# A nanobody against a DUF3343 domain

The surface covered by this nanobody ran along one face of a helix, across the following loop and onto the neighbouring strands. It belonged to a DUF3343 domain-containing protein from unclassified Bacillota.

Target sequence: MERYLLVARSITHAQQMMKVLDRAGIRTRVLRASAELTGRGCGYTLEVAERNYAAAIRRLQDAQVEPVKIVRR

Starting nanobody: QVQLQESGGGLVQPGGSLRLSCSASGSLTNIIAMGWYRQALGKQRELVANIFSGGAILYIDSVKGRFTISRDNAKNMVYLQMNSLKPEDTAVYFCNAEIYLSPRSTETYNYWGQGTQVTVSS

Predicted starting complex, target first:
Amino acid sequence: MERYLLVARSITHAQQMMKVLDRAGIRTRVLRASAELTGRGCGYTLEVAERNYAAAIRRLQDAQVEPVKIVRR
Amino acid sequence: QVQLQESGGGLVQPGGSLRLSCSASGSLTNIIAMGWYRQALGKQRELVANIFSGGAILYIDSVKGRFTISRDNAKNMVYLQMNSLKPEDTAVYFCNAEIYLSPRSTETYNYWGQGTQVTVSS
Repeated sequence: MERYLLVARSITHAQQMMKVLDRAGIRTRVLRASAELTGRGCGYTLEVAERNYAAAIRRLQDAQVEPVKIVRR
Repeated sequence: QVQLQESGGGLVQPGGSLRLSCSASGSLTNIIAMGWYRQALGKQRELVANIFSGGAILYIDSVKGRFTISRDNAKNMVYLQMNSLKPEDTAVYFCNAEIYLSPRSTETYNYWGQGTQVTVSS
């Protein structure tokens, strides 16, 4: 079972991403992001299931609220 | 019009607990999220926790594991259970509801309560 982590720049960015995905009916789970994962200070990630990934990315692109990094797990 | 009313604030010792409640009067439609913000003296208002209409929950790092947000849709209530309180949690806590202005709009509006004081002091 594969998951994607959509890395947010800040808590405000994470809130905006969550608003977009929630309106689209896409389930997310919020996880802490380590500095190693973000390439900067600690931050927030939204975990989405593989089956929802394409839809999630399209919605975030359309809303111009794209993650700063995407990590597959 | 929607009005939000907080209750449950007060004075508590470090390590103590409080449960904040927020009731919404009126009809909330097109809800994005309901949640709690706080403002300490001399600081800007900051998010504490949000619960989105689809059920996703966001906590700031400083409260994760200590605070629990929940919502009772039947009663139009949102709650914040605050455990293991610390002096740095001292602030006025505000209930917030964010909505879309219409089902097809991307414009949003925020409703705010008047706030309830939480003081954590020995």

Residues are numbered sequentially along each chain, not by an antibody scheme. Every structure and every verdict on binding came from prediction, with nothing measured. Each trial was made on the best design so far, the incumbent, and compared with it.

## CDR2, CDR3 and the helix face

Trial 1 made the CDR2 edit Gly55Lys, and the predicted affinity fell. Gly55 had only grazed the target's Asp22, and the variant could not be placed reliably on the target. So slight a contact did not explain the loss, though the loop may have relied on the backbone freedom of glycine.

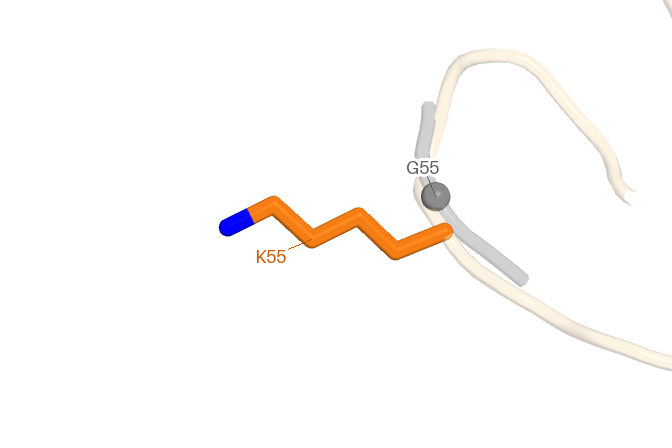
Gly55Lys, with no target residue near enough to draw; close-ups show the old side chain in gray, the new in orange and target residues in blue. The close-ups each come from a single predicted structure, whose polar contacts are dashed; only those that persist from model to model count as bonds in the text.

In trial 2, Leu58Arg greatly impaired modelled binding. Leu58, in CDR2, had rested against the target's Ile11, Gln15, Met18, Val30 and Tyr44, a mostly nonpolar patch between helix and strands. With arginine, no dependable pose emerged. Burying a charge among those side chains was probably costly.

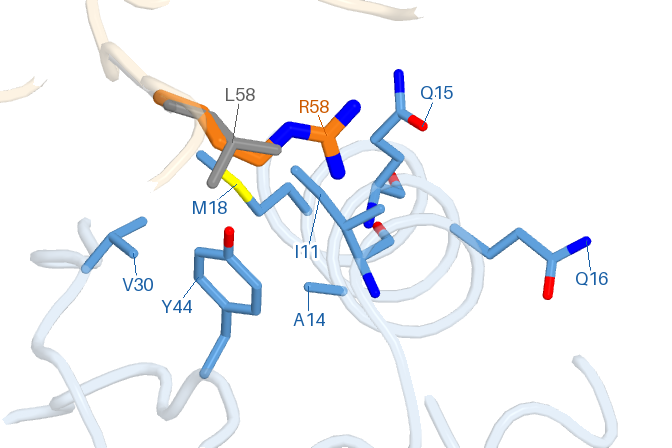
Leu58Arg laid onto the earlier pose, with target Ile11, Gln15, Met18, Val30 and Tyr44.

The Phe52Ile variant of trial 3 appeared a far weaker binder in the model. The CDR2 ring had lain across the target's Met18, Lys19 and Asp22, and without it the pose was uncertain. Isoleucine is also hydrophobic, so the result suggested that the breadth and flatness of the ring mattered.

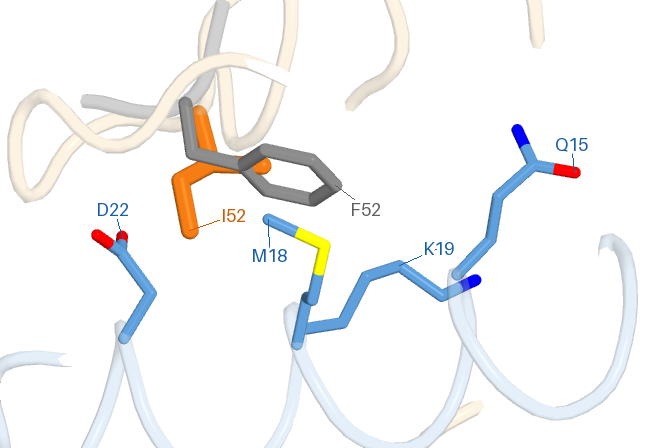
Phe52Ile laid onto the earlier pose, with target Gln15, Met18, Lys19 and Asp22.

In trial 4, Glu98Tyr was predicted to weaken binding greatly. Glu98, in CDR3, had formed a salt bridge with the target's Lys19, and the variant had no well-defined placement. Tyrosine removed the negative charge and added bulk, either of which could have been responsible.

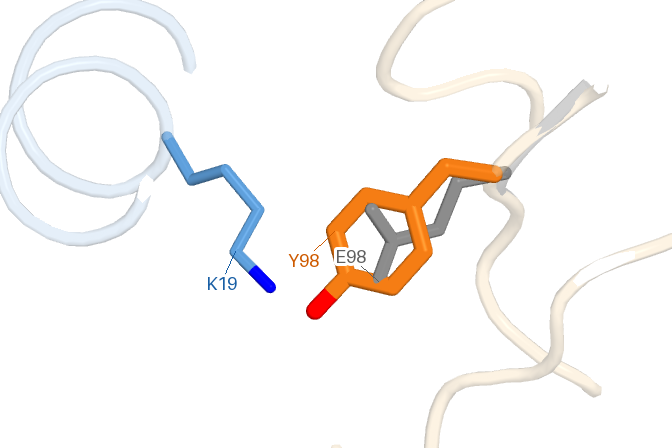
Glu98Tyr laid onto the earlier pose, with target Lys19.

Trial 5 paired Gly54Arg with Leu58Met, for a loss in computed binding. The backbone of Gly54 had hydrogen-bonded to the target's Asp22, while Leu58 had filled the nonpolar patch. The variant gave no trustworthy pose, and the loss could not be assigned to either edit. The starting design remained the incumbent.

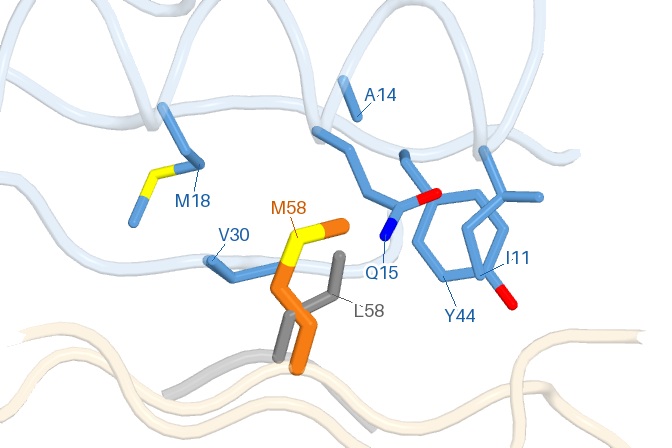
Leu58Met, with target Ile11, Gln15, Met18, Val30 and Tyr44.

## The end of the helix and the CDR2 turn

Trial 6 tested Tyr100Asp in CDR3, which raised the predicted affinity. Tyr100 had leaned on the target's Arg23, and aspartate formed a salt bridge with it instead. The backbone hydrogen bonds from the binder's Pro103 and Ser105 to Arg23 disappeared, but the charge pair apparently outweighed them in this design. Asp100 was carried forward.

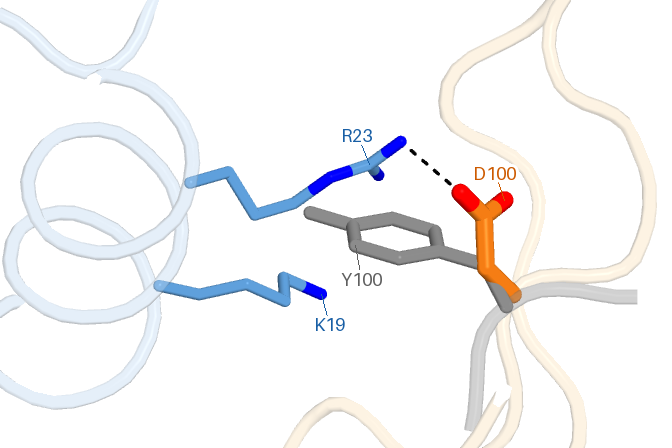
Tyr100Asp, with target Lys19 and Arg23.

Introduced into this new incumbent in trial 7, Gly55Lys impaired modelled binding. This time a pose was obtained, and the lysine merely brushed the target's Asp22, as glycine had, forming no salt bridge. The binder's Ser102 gained a backbone hydrogen bond to the target's Arg23. The contacts did not account for the decline, which again hinted at a preference of the loop itself.

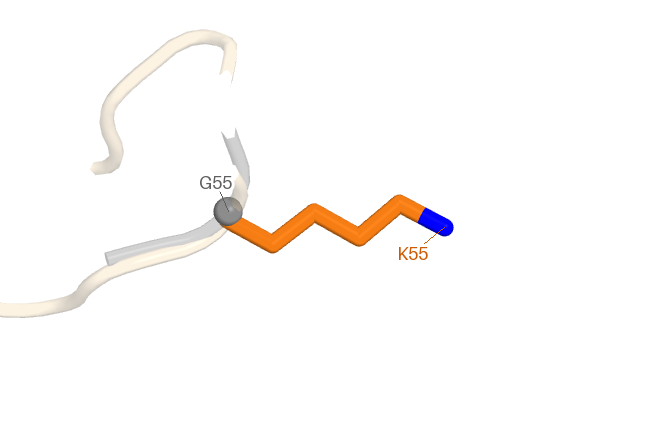
Gly55Lys, with no target residue near enough to draw.

The variant of trial 8, carrying Phe52Glu and Gly54Ala, seemed a weaker binder in the model. It also sat differently on the target. Where Phe52 had covered the target's Met18, Lys19 and Asp22, Glu52 made a salt bridge with Arg32 and a hydrogen bond to Tyr44 on the strands. Ala54 had no lasting contact to replace the glycine's bond to Asp22. The new polar contacts apparently did not make up for the old arrangement, though the two edits could not be separated.

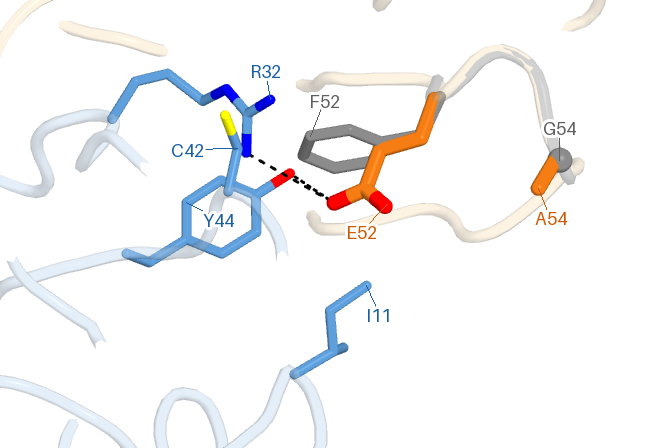
Phe52Glu and Gly54Ala, the old binder laid onto the new pose, with target Ile11, Arg32, Cys42 and Tyr44.

In trial 9, Asn50Gln was predicted to leave binding about unchanged. Both amides hydrogen-bonded from CDR2 to the target's Gln15, so the extra methylene seemed to be tolerated. Framework Asp61 stopped resting against the target's Tyr44, at no evident cost. The incumbent kept Asn50.

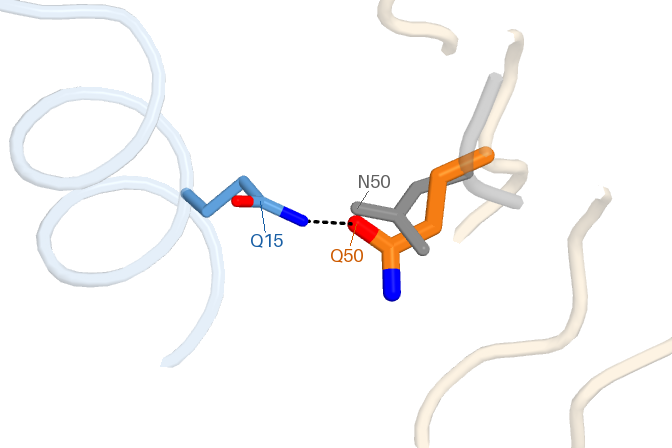
Asn50Gln, with target Gln15.

## The patch between helix and strands

Trial 10 combined Ala56Phe with Leu58Phe and brought a large loss in computed binding. Ala56, in CDR2, had been in marginal contact with the target's Met18, Asp22 and Thr28, next to the patch held by Leu58. With both rings present, the model could not settle on a pose. Crowding was plausible, but this trial alone could not locate it.

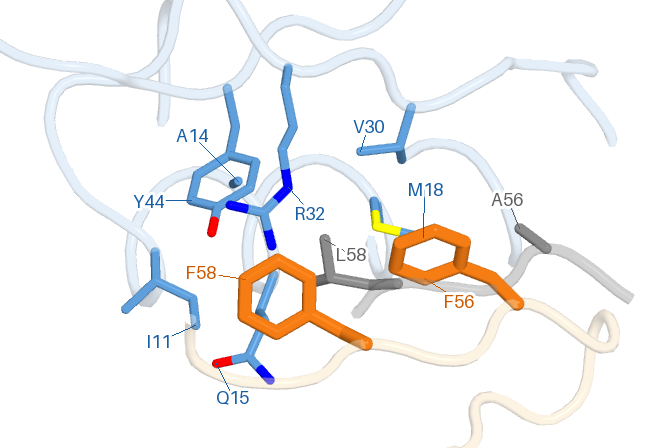
Ala56Phe and Leu58Phe, with target Ile11, Gln15, Met18, Val30, Arg32 and Tyr44.

Trial 11 made the single edit Ala56Tyr, and the predicted affinity dropped steeply. The light contacts of alanine gave way to an unresolved pose, even with Leu58 in place. The space beside the target's Met18, Asp22 and Thr28 was probably too shallow for an aromatic ring.

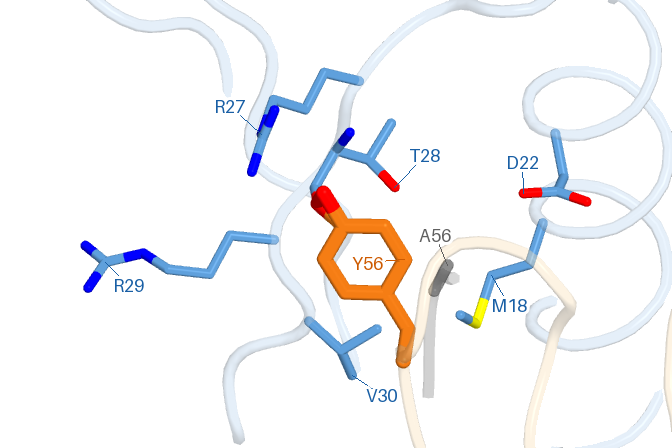
Ala56Tyr, with target Met18, Asp22, Arg27, Thr28, Arg29 and Val30.

In trial 12, Ala56Ser together with Leu58Phe improved modelled binding. Ser56 turned a glancing contact into a hydrogen bond with the backbone of the target's Thr28, and Phe58 covered the same target residues as leucine had. The binder's Thr106 gained a backbone hydrogen bond to the target's Lys19. The framework lost hydrogen bonds from Tyr37 to the target's Gln15 and from Asp61 to Tyr44, along with the contact of Leu47 with Ile11.

Neither edit was tested alone, so the gain belonged to the pair. However, this variant differed from that of trial 10 only at position 56, which implicated Phe56 in the earlier loss. Ser56 and Phe58 joined Asp100 in the incumbent.

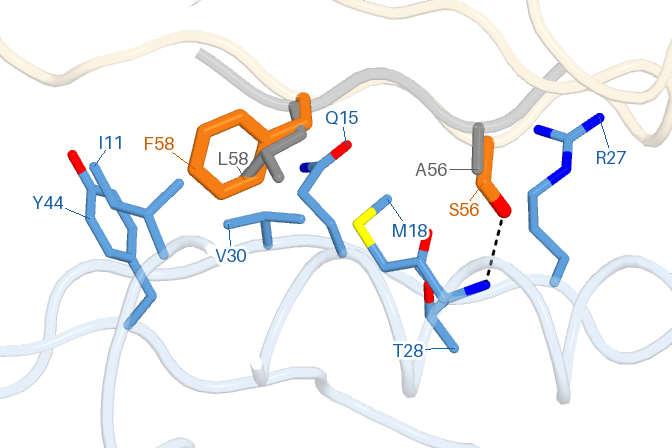
Ala56Ser and Leu58Phe, with target Ile11, Gln15, Met18, Thr28, Val30 and Tyr44.

## Around the target's Lys19

The Phe52Asp variant of trial 13 was modelled as a much weaker binder. The ring's contacts with the target's Met18, Lys19 and Asp22 gave way to no credible pose. Aspartate might have repelled Asp22, but uncharged isoleucine had also fared badly, so loss of the broad ring was the simpler inference.

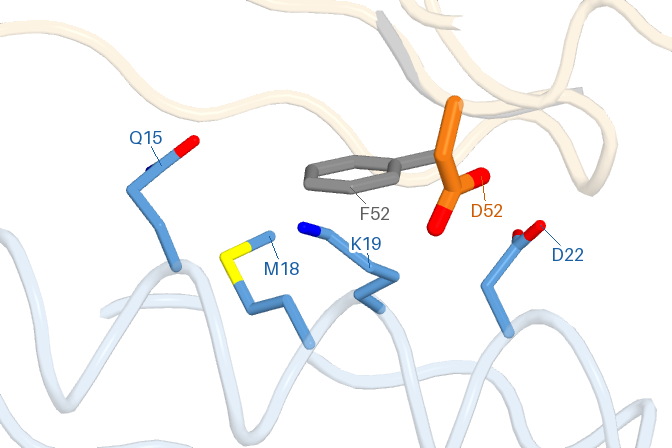
Phe52Asp laid onto the earlier pose, with target Gln15, Met18, Lys19 and Asp22.

Repeated on the current incumbent in trial 14, Glu98Tyr was predicted to weaken binding severely. Glutamate had still been paired with the target's Lys19, and tyrosine again left the pose uncertain. The changes at positions 56, 58 and 100 had evidently not made this edit tolerable.

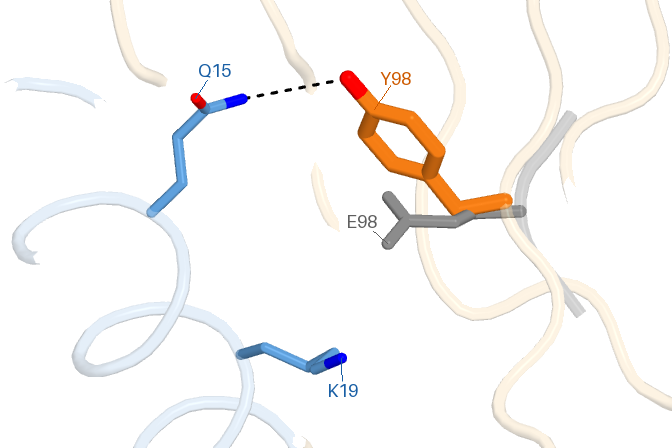
Glu98Tyr, with target Gln15 and Lys19.

Trial 15 applied Asp100Tyr, for a large gain in computed binding. The salt bridge to the target's Arg23 was given up, and the restored ring lay against both Lys19 and Arg23, whose long side chains offer nonpolar surface as well as charge. The binder's Phe52 extended its contacts to the target's Gln15, while Thr106 and Thr108 let go of Lys19.

This reversed the preference of trial 6, where the starting tyrosine had reached only Arg23. The intervening CDR2 edits may have shifted the nanobody enough to seat the ring better. Tyr100 was carried forward with Ser56 and Phe58.

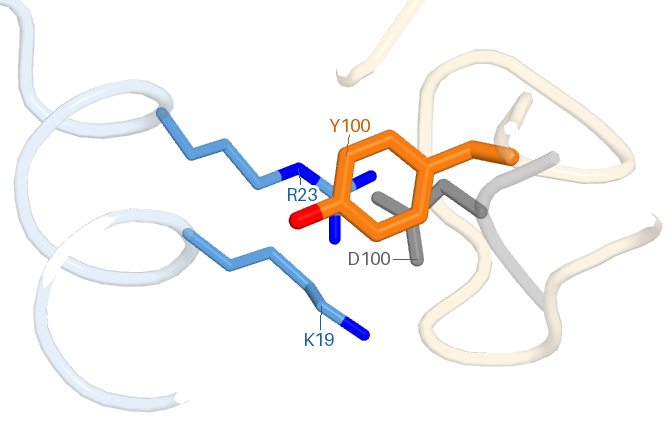
Asp100Tyr, with target Lys19 and Arg23.

## Both ends of the helix

Trial 16 tested Phe58Asn, which sharply lowered the predicted affinity. Phe58 had been nestled against the target's Ile11, Met18, Val30 and Tyr44, whereas the variant had no reliable placement. A short polar amide probably left this patch poorly covered. Like arginine earlier, it pointed to a need for a large nonpolar side chain.

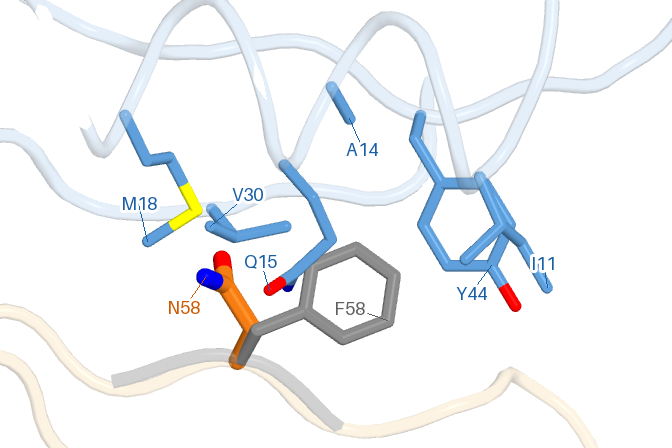
Phe58Asn laid onto the earlier pose, with target Ile11, Gln15, Met18, Val30 and Tyr44.

In trial 17, Asn50Pro severely impaired modelled binding. Asparagine had hydrogen-bonded to the target's Gln15, and with proline the complex was poorly determined. Unlike the tolerated glutamine, proline could not keep that side-chain bond. It may also have distorted the strand at the base of CDR2.

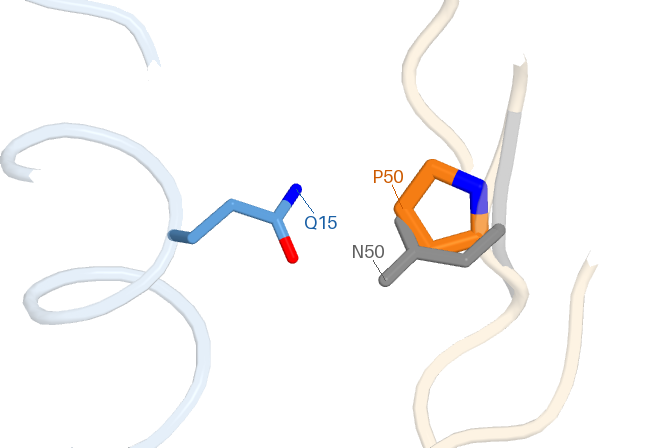
Asn50Pro laid onto the earlier pose, with target Gln15.

The Ser105Gln variant of trial 18 appeared a far weaker binder in the model. Ser105, in CDR3, had made a backbone hydrogen bond to the target's Arg23, which glutamine scarcely reached. Tyr100 also lost its contact with the target's Lys19, and Phe52 its contact with Gln15. Both had appeared in trial 15, so the larger side chain may have unsettled the arrangement reached there.

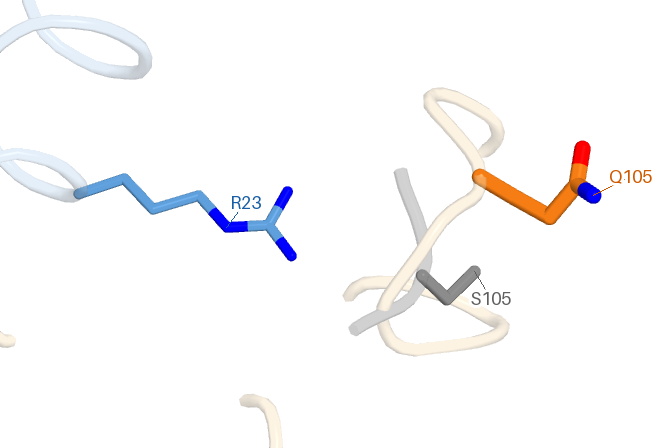
Ser105Gln, with target Arg23.

## The whole interface

The best design was that of trial 15, predicted to bind far better than the start and with a confidently modelled interface. Because position 100 had returned to tyrosine, it differed from the start only by Ala56Ser and Leu58Phe.

Final nanobody: QVQLQESGGGLVQPGGSLRLSCSASGSLTNIIAMGWYRQALGKQRELVANIFSGGSIFYIDSVKGRFTISRDNAKNMVYLQMNSLKPEDTAVYFCNAEIYLSPRSTETYNYWGQGTQVTVSS

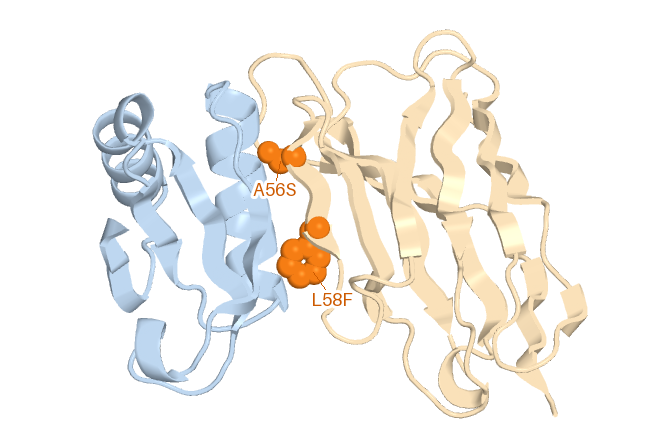
The final complex, with the target pale blue, the binder pale orange and the side chains that differ from the start as orange spheres.

The predictions favored an interface built on two rings in CDR2: Phe52 across the target's helix from Gln15 to Asp22, and Phe58, or another large nonpolar residue, on the Ile11, Met18, Val30 and Tyr44 patch. Around them they favored a small residue at 56, with serine bonding to the target's Thr28, an amide at 50 for Gln15, and the glycines at 54 and 55. Ser53 and the Gly54 backbone held the target's Asp22, and framework Asp61 paired with Arg32, although positions 53 and 61 were never varied.

In CDR3, they favored Glu98 opposite the target's Lys19, a small serine at 105 beside Arg23 and, once Ser56 and Phe58 were present, Tyr100 against both basic side chains. They disfavored losing the ring at 52, charged or polar residues at 58, aromatics at 56 or 98, lysine at 55, proline at 50 and glutamine at 105. At position 100, the predicted choice between a salt bridge and a ring depended on the rest of the interface.